# Designing a minibinder against ribosomal protein L38e

The binder covered a largely hydrophobic helix on its target, large subunit ribosomal protein L38e from Pentapetalae, along with neighbouring strands and loops rich in lysine and arginine. All structures and binding effects here were estimated by a prediction model, not measured.

Target: MVCAENFCSNSCCVLLCNLQPKQIHEIKDFLLTARRPDATSVRIKKSKDVVKFKVRCSKYLYTLCVFDLQKADKLKQPLPPGLSVQDL

Starting binder, 93 residues: PRREAESLARDAARELRRRGARSFVEVMLRAMLRALRMFSVSDVRLFARVLLREGSRALREMKNELSPDEAEDPIFNLRNALREMVRIAEANQ

The two are predicted to dock like this:
Amino acid sequence: MVCAENFCSNSCCVLLCNLQPKQIHEIKDFLLTARRPDATSVRIKKSKDVVKFKVRCSKYLYTLCVFDLQKADKLKQPLPPGLSVQDL
Amino acid sequence: PRREAESLARDAARELRRRGARSFVEVMLRAMLRALRMFSVSDVRLFARVLLREGSRALREMKNELSPDEAEDPIFNLRNALREMVRIAEANQ
């Protein structure tokens, strides 16, 4: 069921937002997020058709989905050097 | 109301175990919204504590669906959502 912003409970929208993964849609935004001072680590999860990059920040865990495995391998290089990187 | 808050939390964790990890968002959201309707802030805090404990245990025990590392992501999200639920209850009192 989709909550309409004008008629839905703010509680439903807030709780749903926190329960769902925070998704990043552009590689540029992911790199900016990884450079944030509150970013502590990046976890990389490879699946059959997708590689997920998960940046742990103080409040949220942000996820970038990359469907091209070759692009995913290239994304490891521009990560900040002080950031802990963990391949799963 | 205290026993009901614990029961609602345990029932939600049981439902999560029964339906599996794909049900996480639906089951947790439904239980939290119900708790906000039914309970005072003190019982909402109890509900949150019990649901975090039992929901985390349920997610970690889903080894056929989630590795231990994979279970930590929804546990993190559950913790944050329960914190916001308590803040909502506090604002409504």

Each candidate mutated the baseline, the best binder so far. Residues are the binder's unless assigned to the target.

## 1. Position 69

With glutamate in place of Asp69, predicted binding paralleled the baseline, which stayed. Both acids, in helix 4, touched target Leu88 and made a backbone hydrogen bond with target Arg43, so the extra length apparently added little.

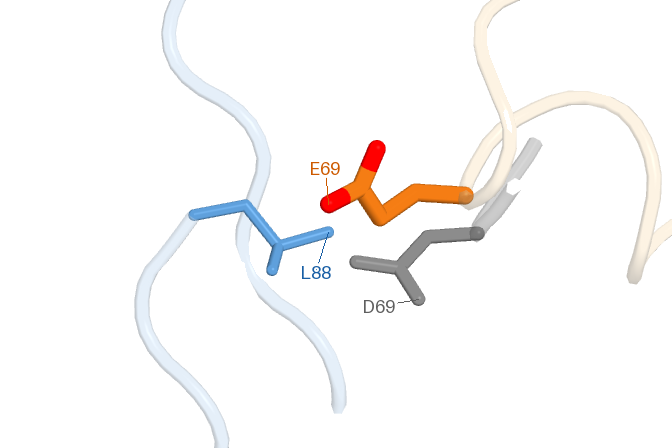
Glutamate (orange) in place of Asp69 (gray), with target Leu88 (blue). Only one of the repeated predictions is pictured each time, with dashes for its possible hydrogen bonds; a bond that most other predictions lack is treated as absent in the text.

## 2. Position 78

Tryptophan in place of Leu78 was expected to weaken the complex and was dropped. This helix 4 leucine only grazed target Leu19. The candidate could not be placed reliably, perhaps because the bulky ring disturbed nearby packing.

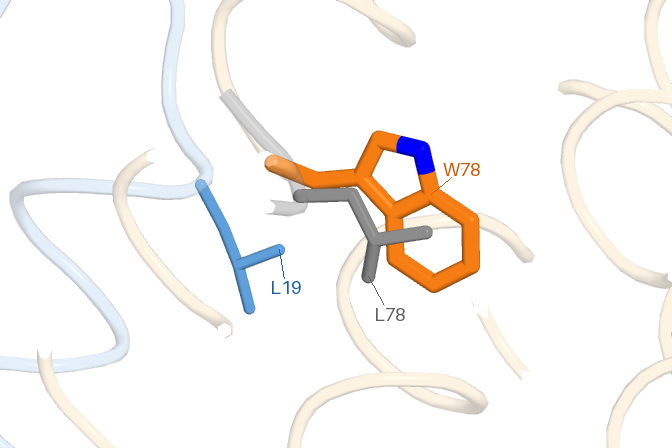
Tryptophan in place of Leu78, with target Leu19.

## 3. Position 77

Methionine in place of Asn77 was judged better in predicted binding and entered the baseline. Asparagine, in helix 4, had touched target Leu19 and hydrogen-bonded to its backbone. Methionine gave up that bond but reached across target Leu19, Gln20, Pro21 and Leu61, suggesting that a flexible, nonpolar chain suited this junction. Asp73 also gained a salt bridge to target Arg56, while Val25 lost contact.

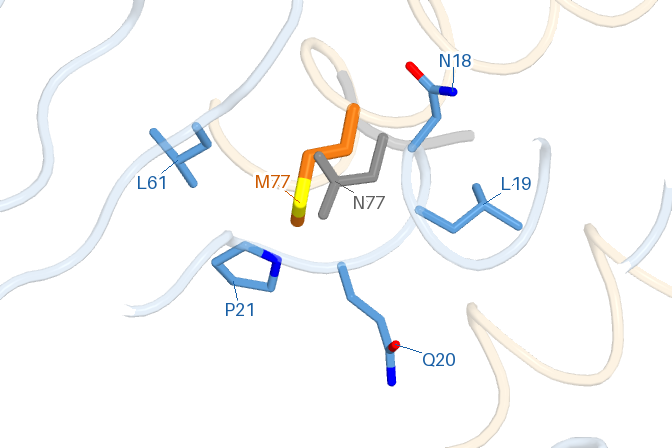
Methionine in place of Asn77, with target Leu19, Gln20, Pro21 and Leu61.

## 4. Positions 33, 46, 50 and 82

Glutamine in place of Leu33, arginine of Leu46, isoleucine of Val50 and alanine of Leu82 raised predicted affinity, and all were kept. Only position 33, in helix 2, steadily touched the target, keeping its Cys12 but releasing its Ser11. Elsewhere, Met85 gained target Leu15. No single mutation could be credited.

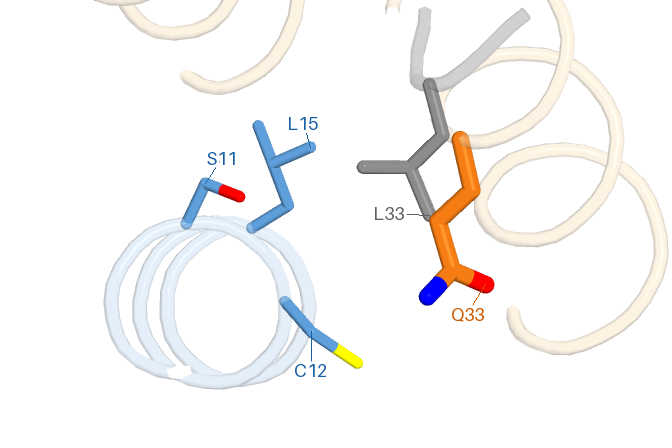
Glutamine in place of Leu33, with target Ser11, Cys12 and Leu15.

## 5. Position 29

With tyrosine in place of Leu29, modelled binding was far worse, so leucine stayed. From helix 2, it had nestled against target Leu15 and Leu16. Tyrosine left the binding arrangement uncertain; its rigid, polar-tipped ring probably fitted this greasy surface poorly.

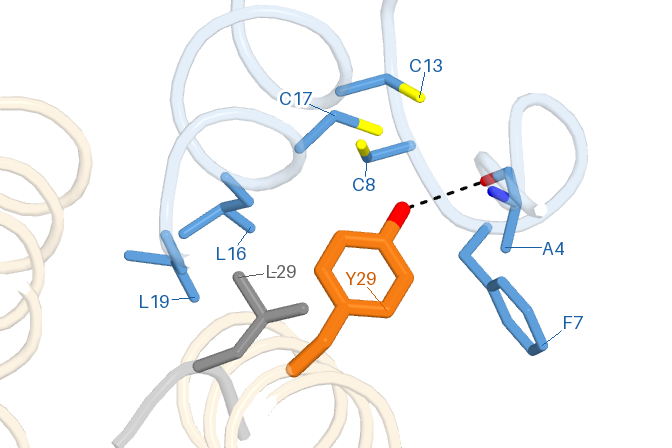
Tyrosine in place of Leu29, with target residues including Leu16 and Leu19.

## 6. Position 81

Serine in place of Ala81 fell far below the baseline in predicted binding and was discarded. Alanine, in helix 4, had rested on target Leu19. No dependable complex emerged, plausibly because burying a hydroxyl against leucine is costly.

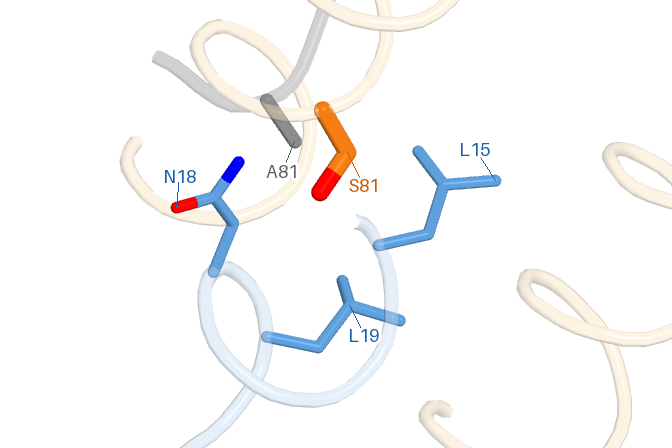
Serine in place of Ala81, with target Leu15, Asn18 and Leu19.

## 7. Positions 29, 69, 70 and 76

Methionine in place of Leu29, threonine of Asp69, isoleucine of Glu70 and tyrosine of Phe76 were expected to weaken binding greatly, and none was kept. The acids had formed salt bridges with target Arg43 and Lys45, respectively. Losing those charges may have hurt, but the changed hydrophobic contacts and an uncertain structure obscured the cause.

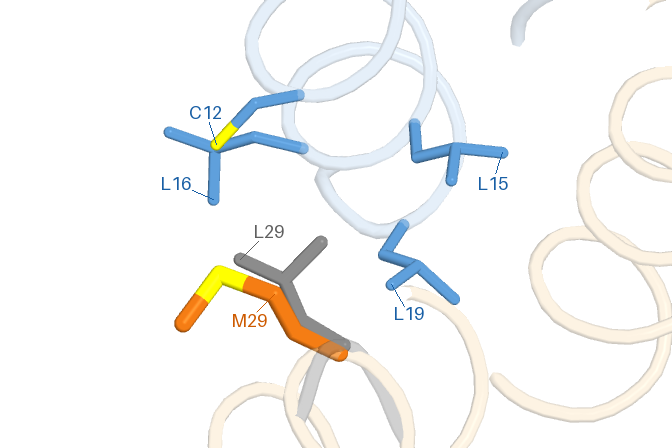
Methionine in place of Leu29, overlaid on the baseline pose, with target Leu15 and Leu16.

## 8. Positions 7, 33, 64 and 76

Arginine in place of Ser7, leucine of Gln33, serine of Asn64 and arginine of Phe76 were judged far worse in predicted binding and rejected. Ser7 and Asn64 had no lasting target contacts; Gln33 had touched target Cys12, and Phe76 target Arg56 and Leu61. These last positions were likelier culprits, though the candidate's placement was unresolved.

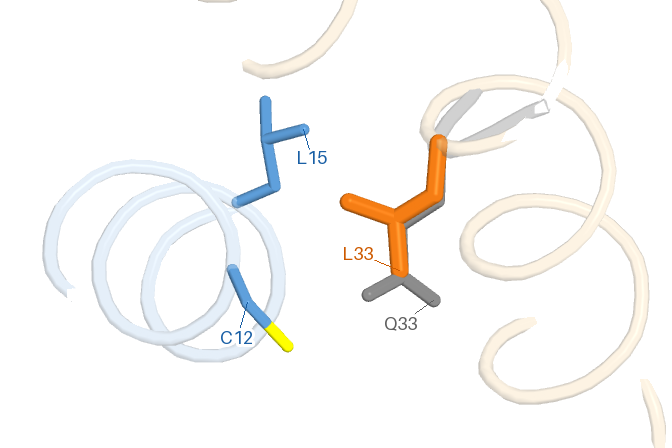
Leucine in place of Gln33, overlaid on the baseline pose, with target Cys12 and Leu15.

## 9. Position 76

Arginine in place of Phe76, alone, sharply lowered predicted affinity and was dropped. No trustworthy arrangement emerged. The mutation removed a helix 4 ring lying against target Arg56 and Leu61 and introduced positive charge near a basic surface, which could also explain the previous result.

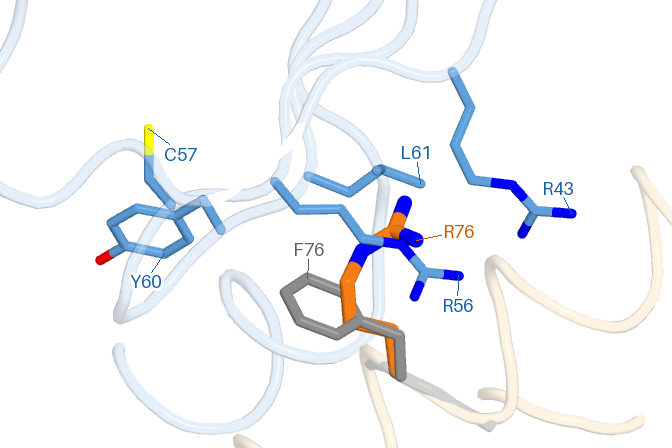
Arginine in place of Phe76, overlaid on the baseline pose, with target Arg56 and Leu61.

## 10. Position 74

With lysine in place of Pro74, modelled binding was far better, and this became the baseline. Neither residue held a steady target contact, yet Ser67 gained a hydrogen bond to target Lys45, and Asp69 a salt bridge to target Lys54. Proline lacks a backbone amide hydrogen, so replacing it may have regularized helix 4 and repositioned these residues.

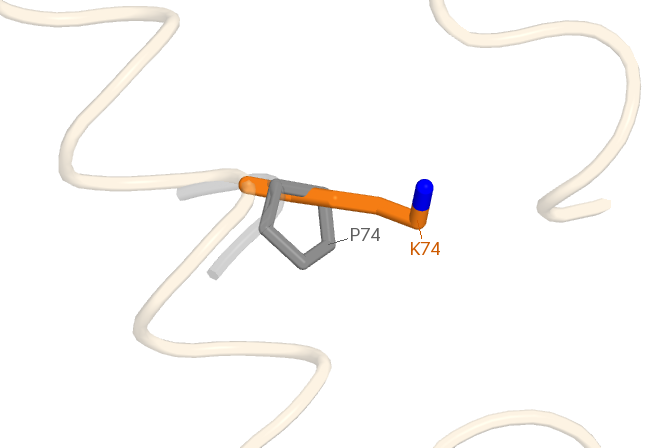
Lysine in place of Pro74, with no target residue near enough to draw.

## 11. Positions 36, 72, 83 and 84

Methionine in place of Leu36, phenylalanine of Glu72, tyrosine of Arg83 and leucine of Glu84 badly underperformed in predicted binding and were discarded. Leu36 had brushed target Leu15, Glu72 and Arg83 had hydrogen-bonded with target Arg56 and Ser58, and Glu84 had touched target Val14 and Leu15. Making these charged positions hydrophobic may have hurt, but the model remained ambiguous.

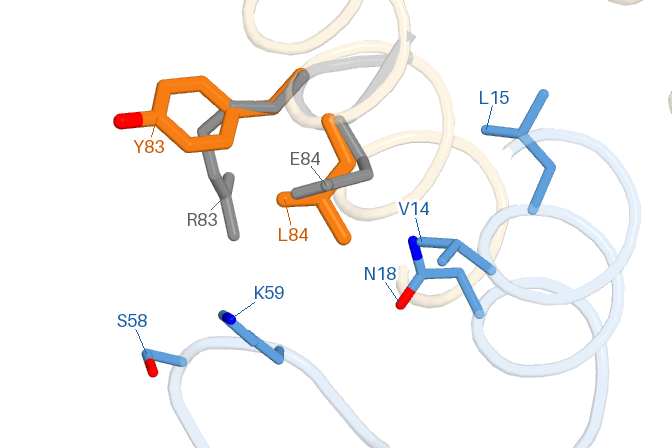
Tyrosine in place of Arg83 and leucine of Glu84, overlaid on the baseline pose, with target Val14, Leu15 and Ser58.

## 12. Positions 29, 32, 73 and 78

Asparagine in place of Leu29, histidine of Met32, glutamate of Asp73 and alanine of Leu78 were expected to weaken the complex severely and were rejected. Leu29 and Met32 had covered target Leu15, while Asp73 bridged target Lys54 and Arg56. No reliable structure resulted; polar groups facing the hydrophobic helix were one plausible cause.

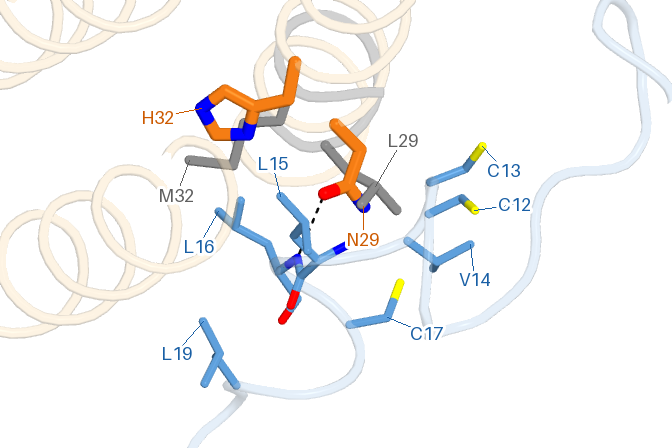
Asparagine in place of Leu29 and histidine of Met32, with target Cys12, Leu15 and Leu16.

## 13. Position 76

Leucine in place of Phe76 was judged far worse in predicted binding, so phenylalanine stayed. The complex became uncertain although the position remained nonpolar. With the arginine result, this suggested that target Arg56 and Leu61 favored a broad, flat ring.

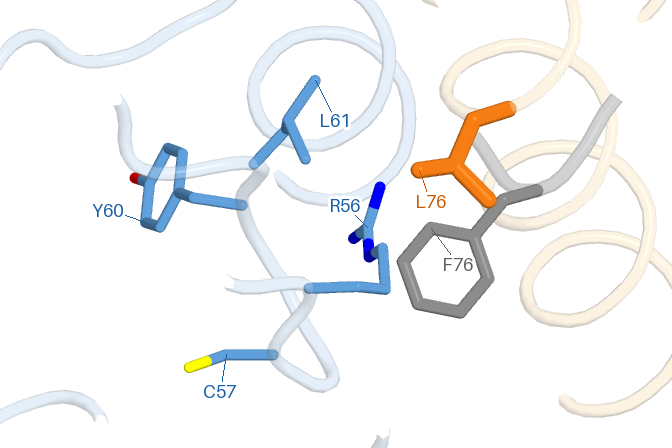
Leucine in place of Phe76, with target Arg56 and Leu61.

## 14. Position 37

Glycine in place of Arg37 left predicted affinity about level and was not adopted. Neither residue engaged the target steadily from helix 2. Glu70 lost its salt bridge to target Lys45, apparently at little cost.

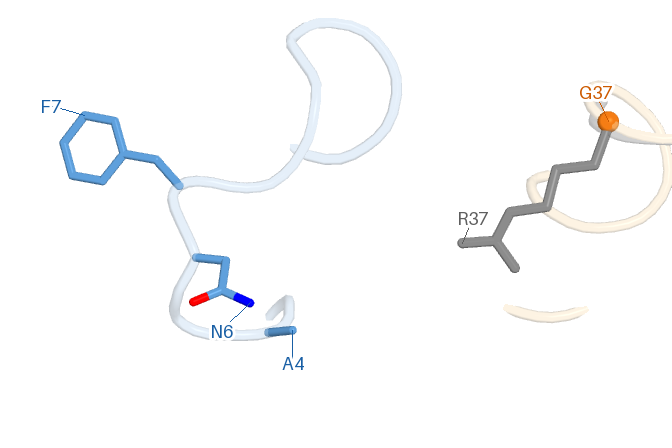
Glycine in place of Arg37, with target Ala4, Asn6 and Phe7.

## 15. Position 78

With methionine in place of Leu78, the target was predicted to be engaged about equally well, so the baseline stood. Methionine likewise only skimmed target Leu19, presumably flexing into space that tryptophan could not fit.

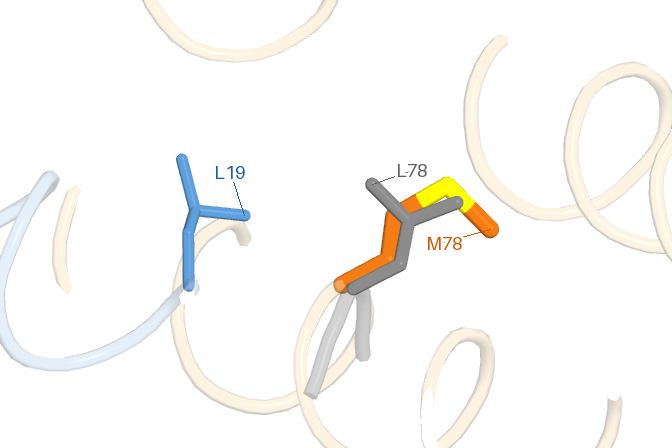
Methionine in place of Leu78, with target Leu19.

## 16. Position 81

Valine in place of Ala81 trailed the baseline widely in predicted binding and was dropped. It added contacts with target Leu15 and Asn18, but Met77 lost target Leu19 and Glu84 lost target Leu15. The branched chain probably wedged its neighbours away; given the serine result, this site seemed to need something both small and nonpolar.

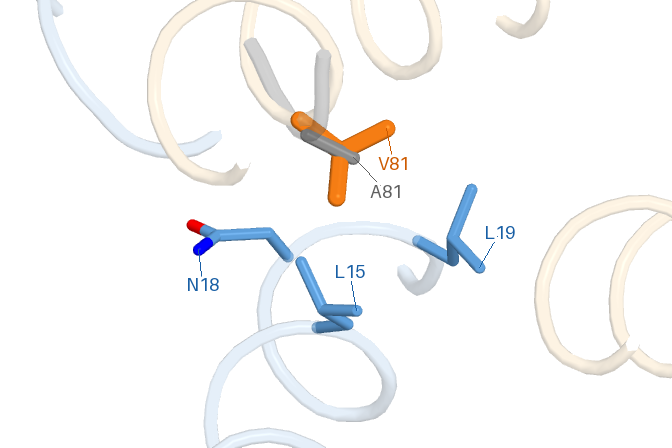
Valine in place of Ala81, with target Leu15, Asn18 and Leu19.

## 17. Positions 29, 72, 78 and 84

Methionine in place of Leu29, lysine of Glu72, tyrosine of Leu78 and methionine of Glu84 were expected to weaken binding greatly and were discarded. Lysine put positive charge near target Arg56, and the others altered packing along the target helix. Without a credible structure, these effects were inseparable.

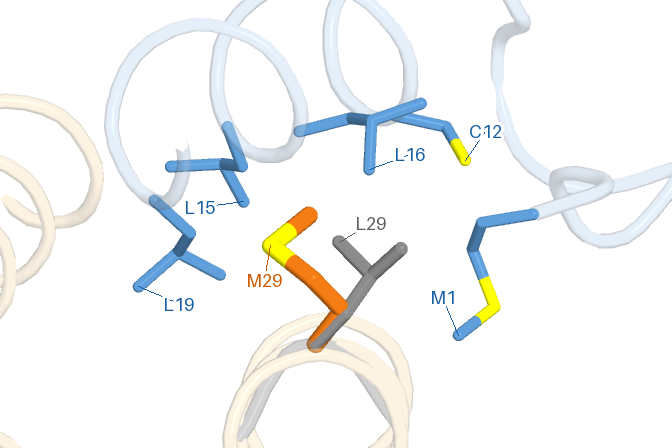
Methionine in place of Leu29, overlaid on the baseline pose, with target Cys12, Leu15 and Leu16.

## 18. Position 84

Isoleucine in place of Glu84 was judged far worse in predicted binding, so glutamate stayed. Isoleucine kept target Leu15 but lost target Val14, and Ser67's hydrogen bond disappeared despite new packing elsewhere. A long, polar-tipped chain may have suited this part of helix 4 better.

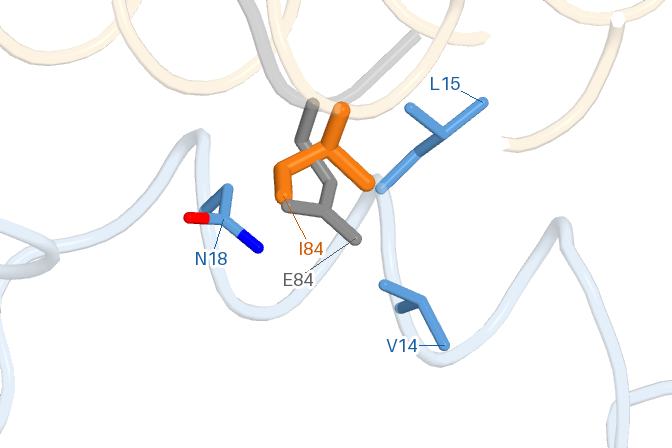
Isoleucine in place of Glu84, with target Val14, Leu15 and Asn18.

## What the predictions favored

The best design, candidate 10, carried Gln33, Arg46, Ile50, Lys74, Met77 and Ala82. It had a confidently modelled interface and far better predicted binding than the start.

Final binder: PRREAESLARDAARELRRRGARSFVEVMLRAMQRALRMFSVSDVRRFARILLREGSRALREMKNELSPDEAEDKIFMLRNAAREMVRIAEANQ

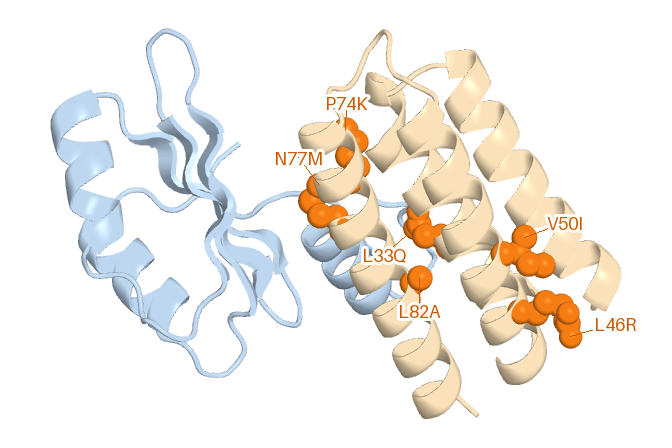
The final complex, with the target pale blue, the binder pale orange and mutated side chains as orange spheres.

Against the target's Leu15, Leu16 and Leu19, the predictions favored close nonpolar packing from Leu29 and a small Ala81, supported by Phe24, Met28 and Met32. They preferred flexible Met77 reaching toward target Pro21, aromatic Phe76 against target Arg56 and Leu61, and Glu84 beside target Val14. Acidic Asp69, Glu70 and Asp73 complemented the target's basic strands, and lysine was preferred to proline at position 74.

The models argued against large rings at positions 29 and 78, polarity or added bulk at 81, losing the ring at 76, and isoleucine at 84.